# Antibody mutations against copper-transporting ATPase 1

The target was copper-transporting ATPase 1, the Menkes disease-associated protein.

Target sequence used: MKTVLKVEGMTCEHCVKHVKEALEGVAGVKSAKVSLKDKSAKVDHSDSVTPEKLKAAVTEAGFEAA

Starting antibody Fv, numbered sequentially along each chain: VH: QVQLQQSGPRLVRPSQTLSLTCAISGDSILSSYPFWSWIRQSPSRGLEWLGRTFPFIPGKNDYAVSVKSRITVNPDTSRNQFTLQLNSVTPEDTALYYCARLRPANTENSRHYWGQGTLVTVSS VL: QSALTQPASVSGSPGQSITISCTGTSSDLVGMYVVTWYQQHPDKAPKVLLYYADERASGVSSRFSGSKSGNTASLTISGLQAEDQADYHCSSITRNNNRVFGGGTKLTVL

Predicted complex (target, then binder):
Amino acid sequence: MKTVLKVEGMTCEHCVKHVKEALEGVAGVKSAKVSLKDKSAKVDHSDSVTPEKLKAAVTEAGFEAA
Amino acid sequence: QVQLQQSGPRLVRPSQTLSLTCAISGDSILSSYPFWSWIRQSPSRGLEWLGRTFPFIPGKNDYAVSVKSRITVNPDTSRNQFTLQLNSVTPEDTALYYCARLRPANTENSRHYWGQGTLVTVSS
Amino acid sequence: QSALTQPASVSGSPGQSITISCTGTSSDLVGMYVVTWYQQHPDKAPKVLLYYADERASGVSSRFSGSKSGNTASLTISGLQAEDQADYHCSSITRNNNRVFGGGTKLTVL
């Protein structure tokens, strides 16, 4: 499955890297493509992963997800 | 291989500033982790998260509401360390203080590391 | 008063299973999806057992498992062993990125 999140607060490549690592640290996530330009993350994941869990991962990393 | 080594005074007088330092070895404060944290523990209140600093985003810190008016956490990238300052302490600030790298991830690069702990007593 | 409530103590015999609850009813919490469970032996720093309520940290025995339902996350330890005697803490985050801990649970293995 794919989920697209809006991610606010990313200002540099370090932010992109950390958001990507936070999302990919969730069990069942296959990959995350994080775009600084689009302020978004495209997450490829199994059916067992909920959007709420992905948003929480971004929040715990220190960014805002919608 | 990552180690967090704490230093700072063990006795602080009421109304003074508590200052602790956490030195990082085996990793860079700017490497793969977005933030570095301070936690304290006391018998009466258990574990309390105090705050975190984001070294790669200048000026970005998150602080616990209970201490927000008194706390400062600063990275020192040139010394590969970060500090805690807690102003206007009272005996209720007596606790075992930990620095930590806390990140919820299930990879080798995201392991949690804690300092050895510093017991700080606030007393006359 | 903690935003997360845990029982003060639980006990069990070797080989049994026990469950420790962590309940958060504050509207400030993002939810029980982000609960992290820690084990703490005497005079040691806490060690992560589970992330996101049910995902075991690397190197943690499959005897430790987690679940959540509604406002409650649960840690289950099966096949209790003497070395499981420790304090157990849960934590979650608030909507403004504060981490909060439960009051802790002392597990005694009889």

All structures and binding effects here are computed predictions, and experiments might show otherwise.

## Heavy-chain I57L

Heavy-chain I57L was predicted to leave binding about the same, so the starting design remained the parent. Isoleucine had rested against target C15 and F63, whereas leucine kept only C15. Elsewhere, light-chain N97 gained a hydrogen bond to the target T59 backbone, possibly compensating.

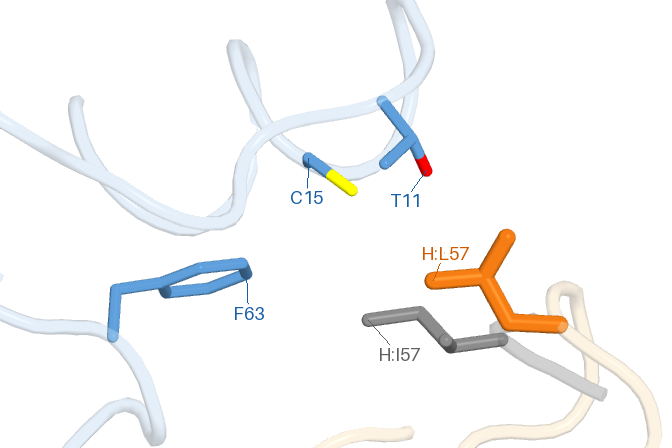
Heavy-chain I57L near target T11, C15 and F63, with the old side chain gray, the new one orange and target residues blue. Each close-up shows one of several predicted models, with close polar atoms joined by dashes; the description keeps to bonds found in a majority of the models.

## Light-chain Y52Q

Light-chain Y52Q was predicted to be tolerated, and the parent stayed. The tyrosine had lain against target V26 and K53, while glutamine met A56 instead. Polar links to target E60 and G62 also disappeared, so the contacts did not explain the tolerance.

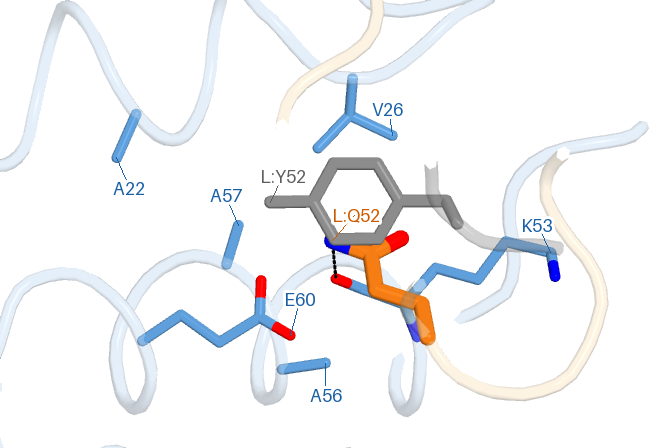
Light-chain Y52Q among target residues including V26, K53 and A56.

## Light-chain Y33H

With light-chain Y33H, predicted binding was essentially unchanged, and the mutation was not kept. Histidine leaned on target E52 as tyrosine had, suggesting that a smaller ring sufficed there.

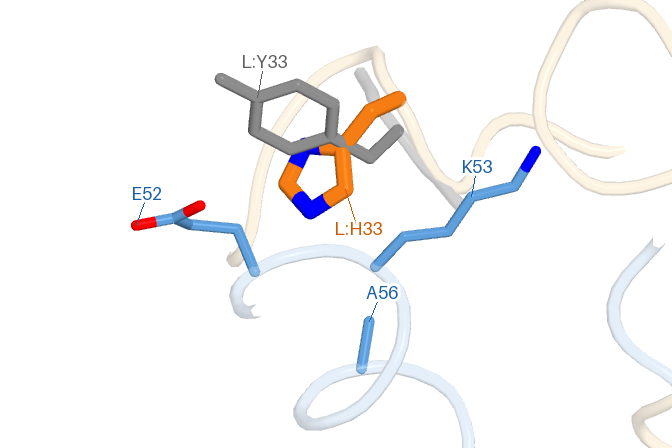
Light-chain Y33H beside target E52, K53 and A56.

## Heavy-chain F56V

Heavy-chain F56V was predicted to be harmless but was not adopted. Phenylalanine had covered target H14 and H18, whereas the short valine only grazed H14. Heavy-chain F54 picked up target H18 and A61, which may have offset the loss.

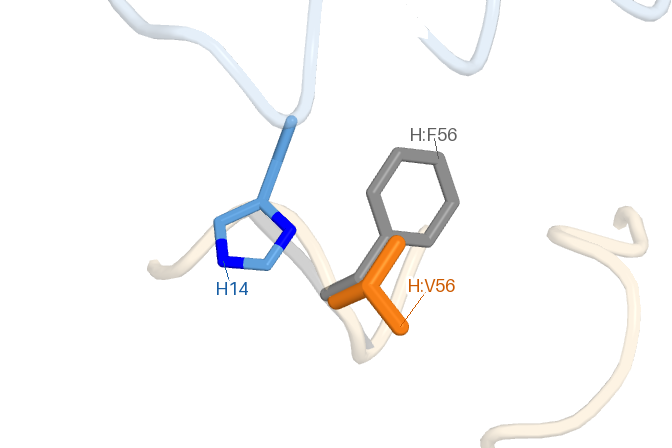
Heavy-chain F56V near target H14, with the parent overlaid on the mutant's pose.

## Heavy-chain R52Q

Predicted binding held steady with heavy-chain R52Q, leaving the parent in place. Arginine had donated a hydrogen bond to the target E60 backbone, while the shorter glutamine made no lasting contact. That bond appeared dispensable in this setting.

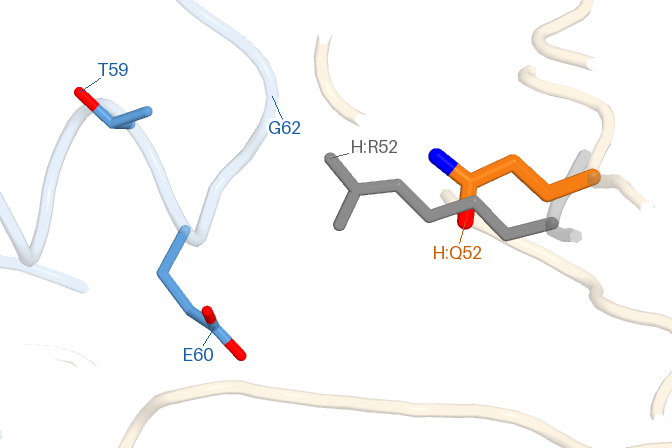
Heavy-chain R52Q near target T59, E60 and G62.

## Heavy-chain P104N

Heavy-chain P104N was predicted to be neutral and was set aside. Asparagine sat against target E60, as proline had. Heavy-chain N106 gained a backbone-to-backbone hydrogen bond with target G25, without evident benefit.

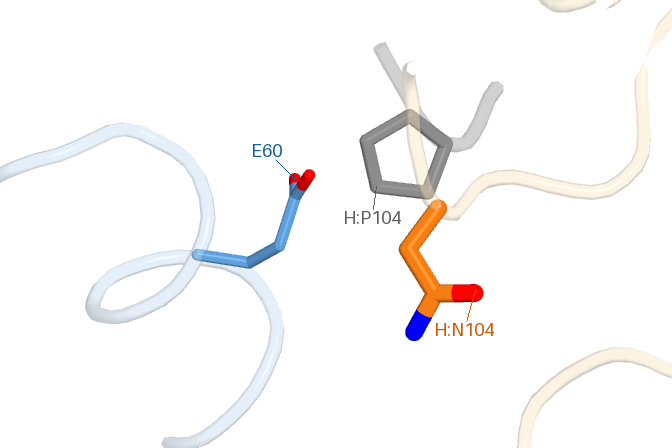
Heavy-chain P104N beside target E60.

## Heavy-chain P34S + R103F + light-chain I93V

Together, heavy-chain P34S + R103F + light-chain I93V were predicted to be tolerated, and none was kept. Heavy-chain F103 traded arginine's salt bridge with target E21 for packing against H18, E21 and A22. Heavy-chain S34 loosened proline's contact with target H18, and light-chain V93 lost target T59 while retaining E60. Gains and losses may have cancelled.

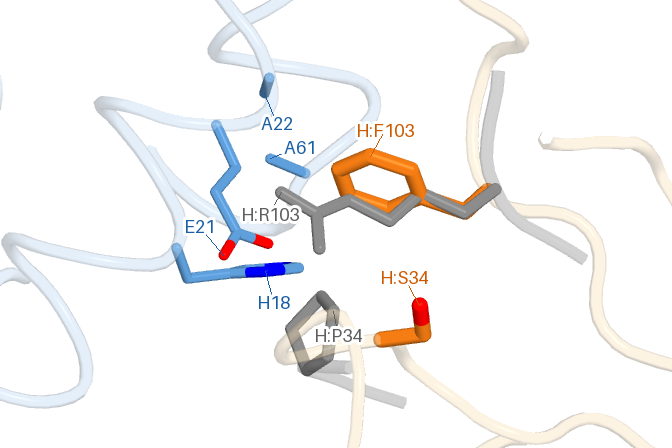
Heavy-chain P34S + R103F near target H18, E21, A22 and A61.

## Heavy-chain S110A

Heavy-chain S110A made little difference to predicted binding, so the parent stood. Neither serine nor alanine touched the target consistently, which probably explains why the hydroxyl was not missed.

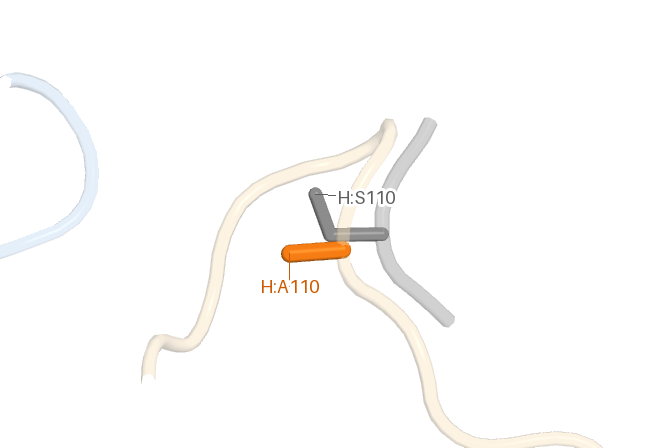
Heavy-chain S110A, with no target residue near enough to draw.

## Heavy-chain P104G

The heavy-chain P104G mutation was predicted to be harmless but was not retained. Glycine gave up proline's contact with target E60. Taken with the asparagine mutant, this suggested that the parent did not need proline's rigid ring here.

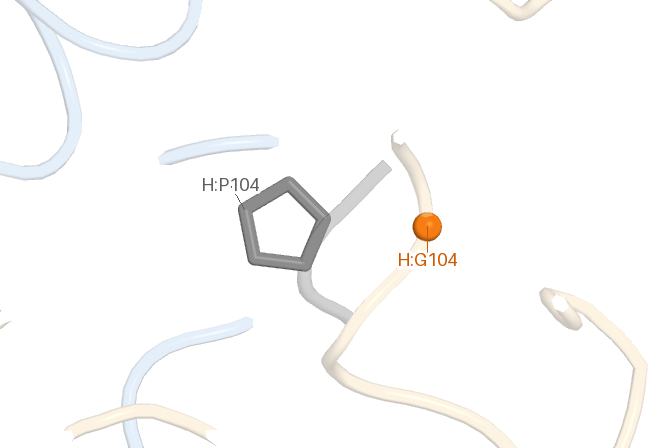
Heavy-chain P104G, with the parent overlaid on the mutant's pose and no target residue near enough to draw.

## Light-chain N97R

Light-chain N97R was predicted to strengthen binding, and this mutant became the parent. Asparagine had only brushed target T59 and G62, whereas arginine settled against both and reached F63. It formed no salt bridge, so the benefit plausibly came from a longer side chain lying along the helix end and adjoining loop.

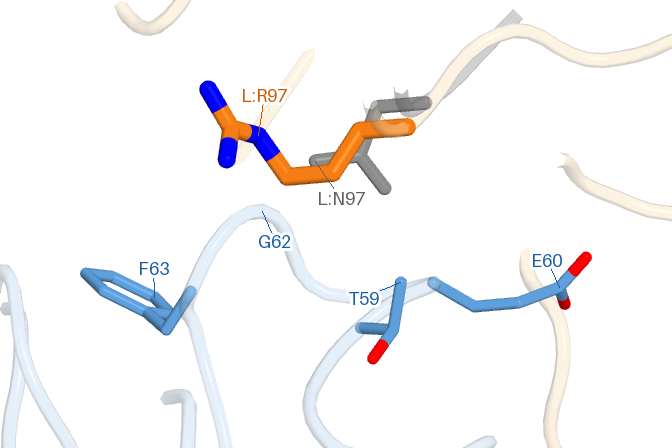
Light-chain N97R beside target T59, E60, G62 and F63.

## Heavy-chain F56L

Predicted binding was stronger with heavy-chain F56L, which was carried forward. Leucine kept phenylalanine's contact with target H14 but released H18. That histidine now met heavy-chain F54 and hydrogen-bonded to the backbone of heavy-chain Y33, which also reached target K17. Leucine may have made room for its neighbors while still covering target H14, which valine had scarcely reached in the earlier parent.

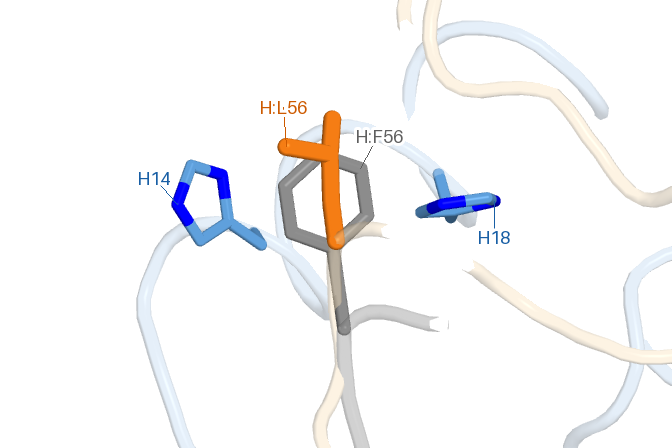
Heavy-chain F56L near target H14 and H18.

## Light-chain E55D

Light-chain E55D was predicted to be neutral, and the parent kept glutamate. Either acid formed a salt bridge with target K53, consistent with the conserved negative charge. Light-chain D54 also paired with that lysine in the mutant, to no clear advantage.

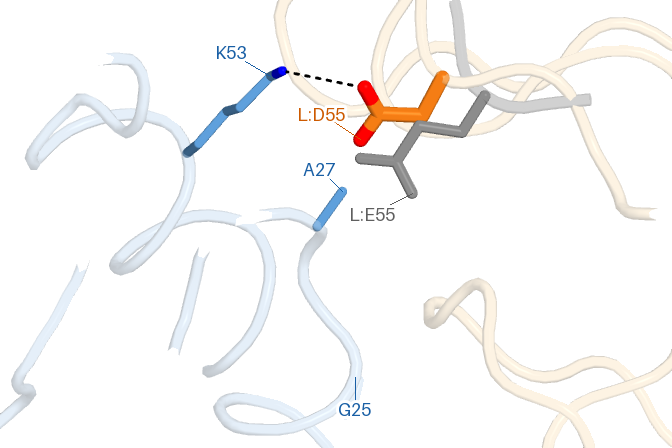
Light-chain E55D near target G25, A27 and K53.

## Heavy-chain A105G

Heavy-chain A105G was predicted to improve binding and entered the parent. Alanine had skimmed target G25, and glycine lightly touched G25, V26 and E60. Farther away, the heavy-chain P34 backbone gained a hydrogen bond to target H18. Glycine allows backbone angles that other residues disfavor and may have let the loop settle, though its own faint contacts explained little.

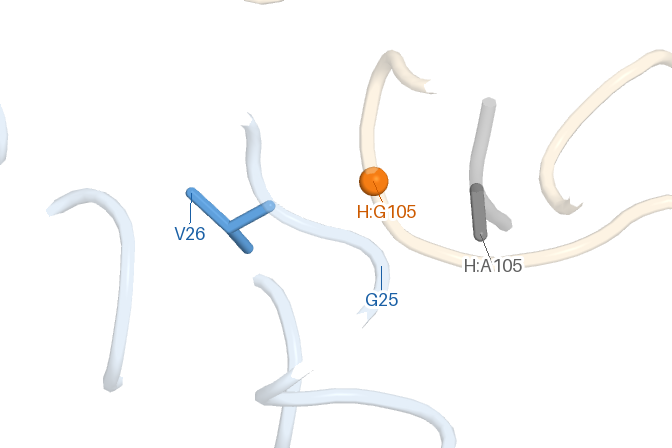
Heavy-chain A105G beside target G25 and V26.

## Heavy-chain T107N + light-chain Y33K + E55D

The combination heavy-chain T107N + light-chain Y33K + E55D was predicted to be advantageous, and all were carried forward. Heavy-chain N107 preserved threonine's contacts with target G25 and A27 and added a hydrogen bond to the E24 backbone. Light-chain K33 still lay against target E52, and light-chain D55 still paired with target K53. An amide suits exposed backbone, and lysine suits an acidic neighbor, but this mutant alone could not apportion the credit.

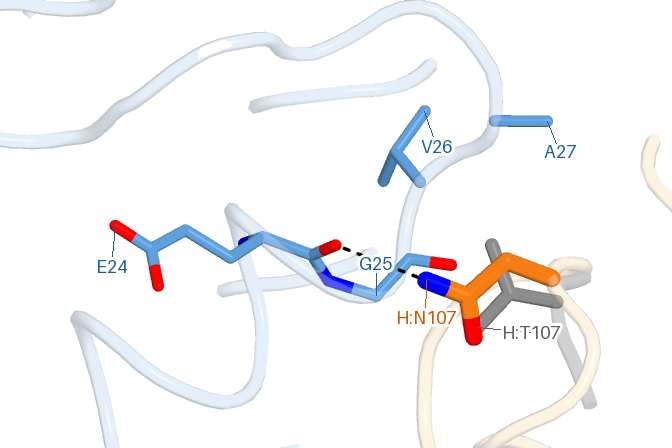
Heavy-chain T107N alongside target E24, G25, V26 and A27.

## Light-chain D55E

The reversal light-chain D55E was predicted to weaken binding, so aspartate stayed. The salt bridge with target K53 survived, but heavy-chain N107 lost its bond to the target E24 backbone. Because the acids had been interchangeable earlier, the shorter one may matter only in the newer surroundings, perhaps by allowing that asparagine to sit well.

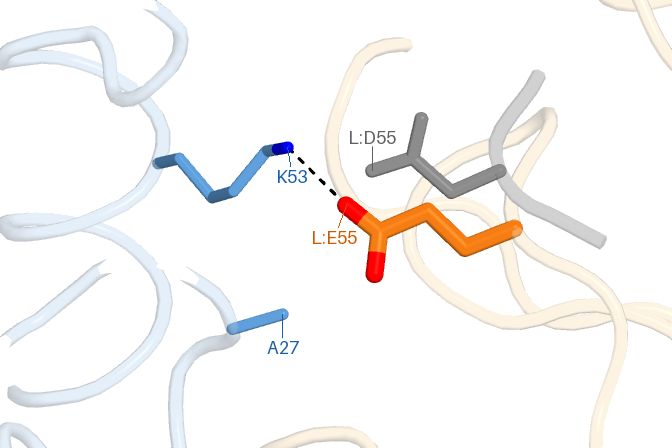
Light-chain D55E near target A27 and K53.

## Heavy-chain F54L + L56H + I57V

Heavy-chain F54L + L56H + I57V was predicted to be severely damaging and was discarded. In the heavy chain, L54 lost phenylalanine's hold on target H18 and A61, while H56 preserved the contacts with target H14. Heavy-chain V57 merely grazed target C15, where isoleucine had spanned H14, C15 and H18. Hydrogen bonds to target H18 and G62 vanished too, suggesting that reduced hydrophobic bulk unsettled the whole patch.

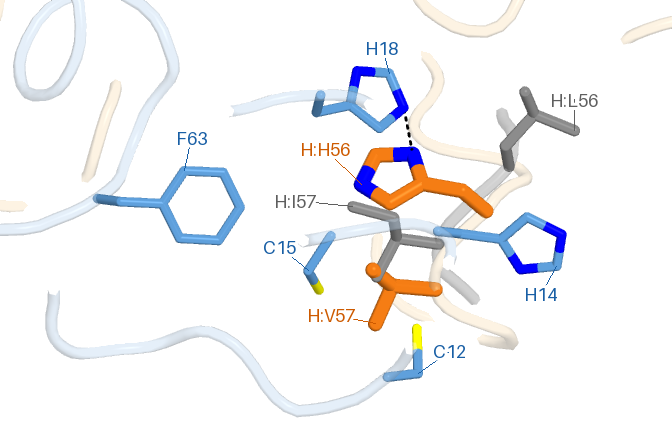
Heavy-chain L56H + I57V among target C12, H14, C15, H18 and F63.

## Heavy-chain F54L + I57L + S110G

With heavy-chain F54L + I57L + S110G, predicted binding was far weaker, and the parent was retained. Heavy-chain L54 again lost target H18 and A61, heavy-chain L57 lost target C15, and heavy-chain G110 lacked the hydrogen bond that serine now made to the target G25 backbone. The backbone bonds from heavy-chain Y33 and P34 to target H18 also broke. F54L, shared with the previous mutant, was the likeliest cause, but it was never tested alone.

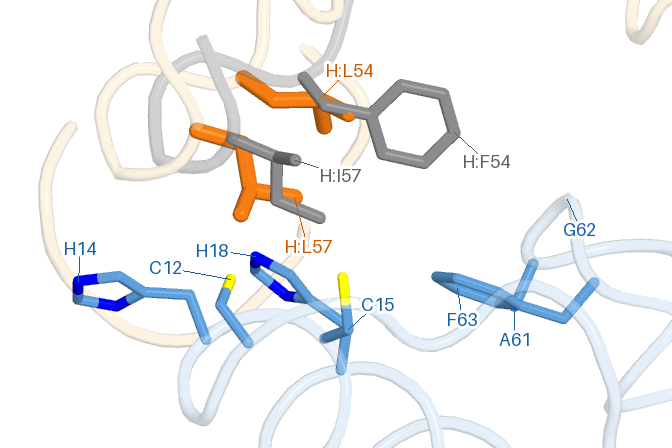
Heavy-chain F54L + I57L among target residues including H14, C15, H18 and A61.

## The final design

The best design carried heavy-chain F56L + A105G + T107N and light-chain Y33K + E55D + N97R. Its predicted binding was far stronger than that of the starting design, and its interface was modelled with confidence.

Final sequence: VH: QVQLQQSGPRLVRPSQTLSLTCAISGDSILSSYPFWSWIRQSPSRGLEWLGRTFPLIPGKNDYAVSVKSRITVNPDTSRNQFTLQLNSVTPEDTALYYCARLRPGNNENSRHYWGQGTLVTVSS VL: QSALTQPASVSGSPGQSITISCTGTSSDLVGMKVVTWYQQHPDKAPKVLLYYADDRASGVSSRFSGSKSGNTASLTISGLQAEDQADYHCSSITRNRNRVFGGGTKLTVL

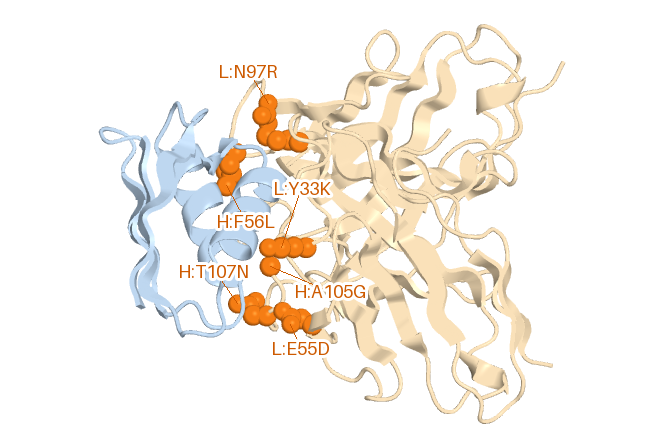
The final complex, with the target pale blue, the binder pale orange and side chains differing from the start as orange spheres.

## What this target wants from a binder

Around target H14, C15 and H18, the predictions favored fitted hydrophobic side chains: heavy-chain F54, L56 and I57, supported by backbone hydrogen bonds from heavy-chain Y33 and P34. Along target E24 to A27, they favored flexibility and polar groups able to bond to backbone, supplied by heavy-chain G105, N106, N107 and S110, although N107 arrived only in combination.

Across target T59, G62 and F63, the long light-chain R97 was preferred to asparagine. Opposite charges completed the modelled interface, pairing heavy-chain R103 with target E21, light-chain R99 with target E60, and light-chain D55 with target K53. Heavy-chain positions 52 and 104 and light-chain positions 33 and 52 tolerated changes, at least in the starting design.

The predictions argued against lengthening light-chain D55 in the final setting and, most strongly, against replacing heavy-chain F54 and I57 together in the combinations tried, which stripped contacts from target H18.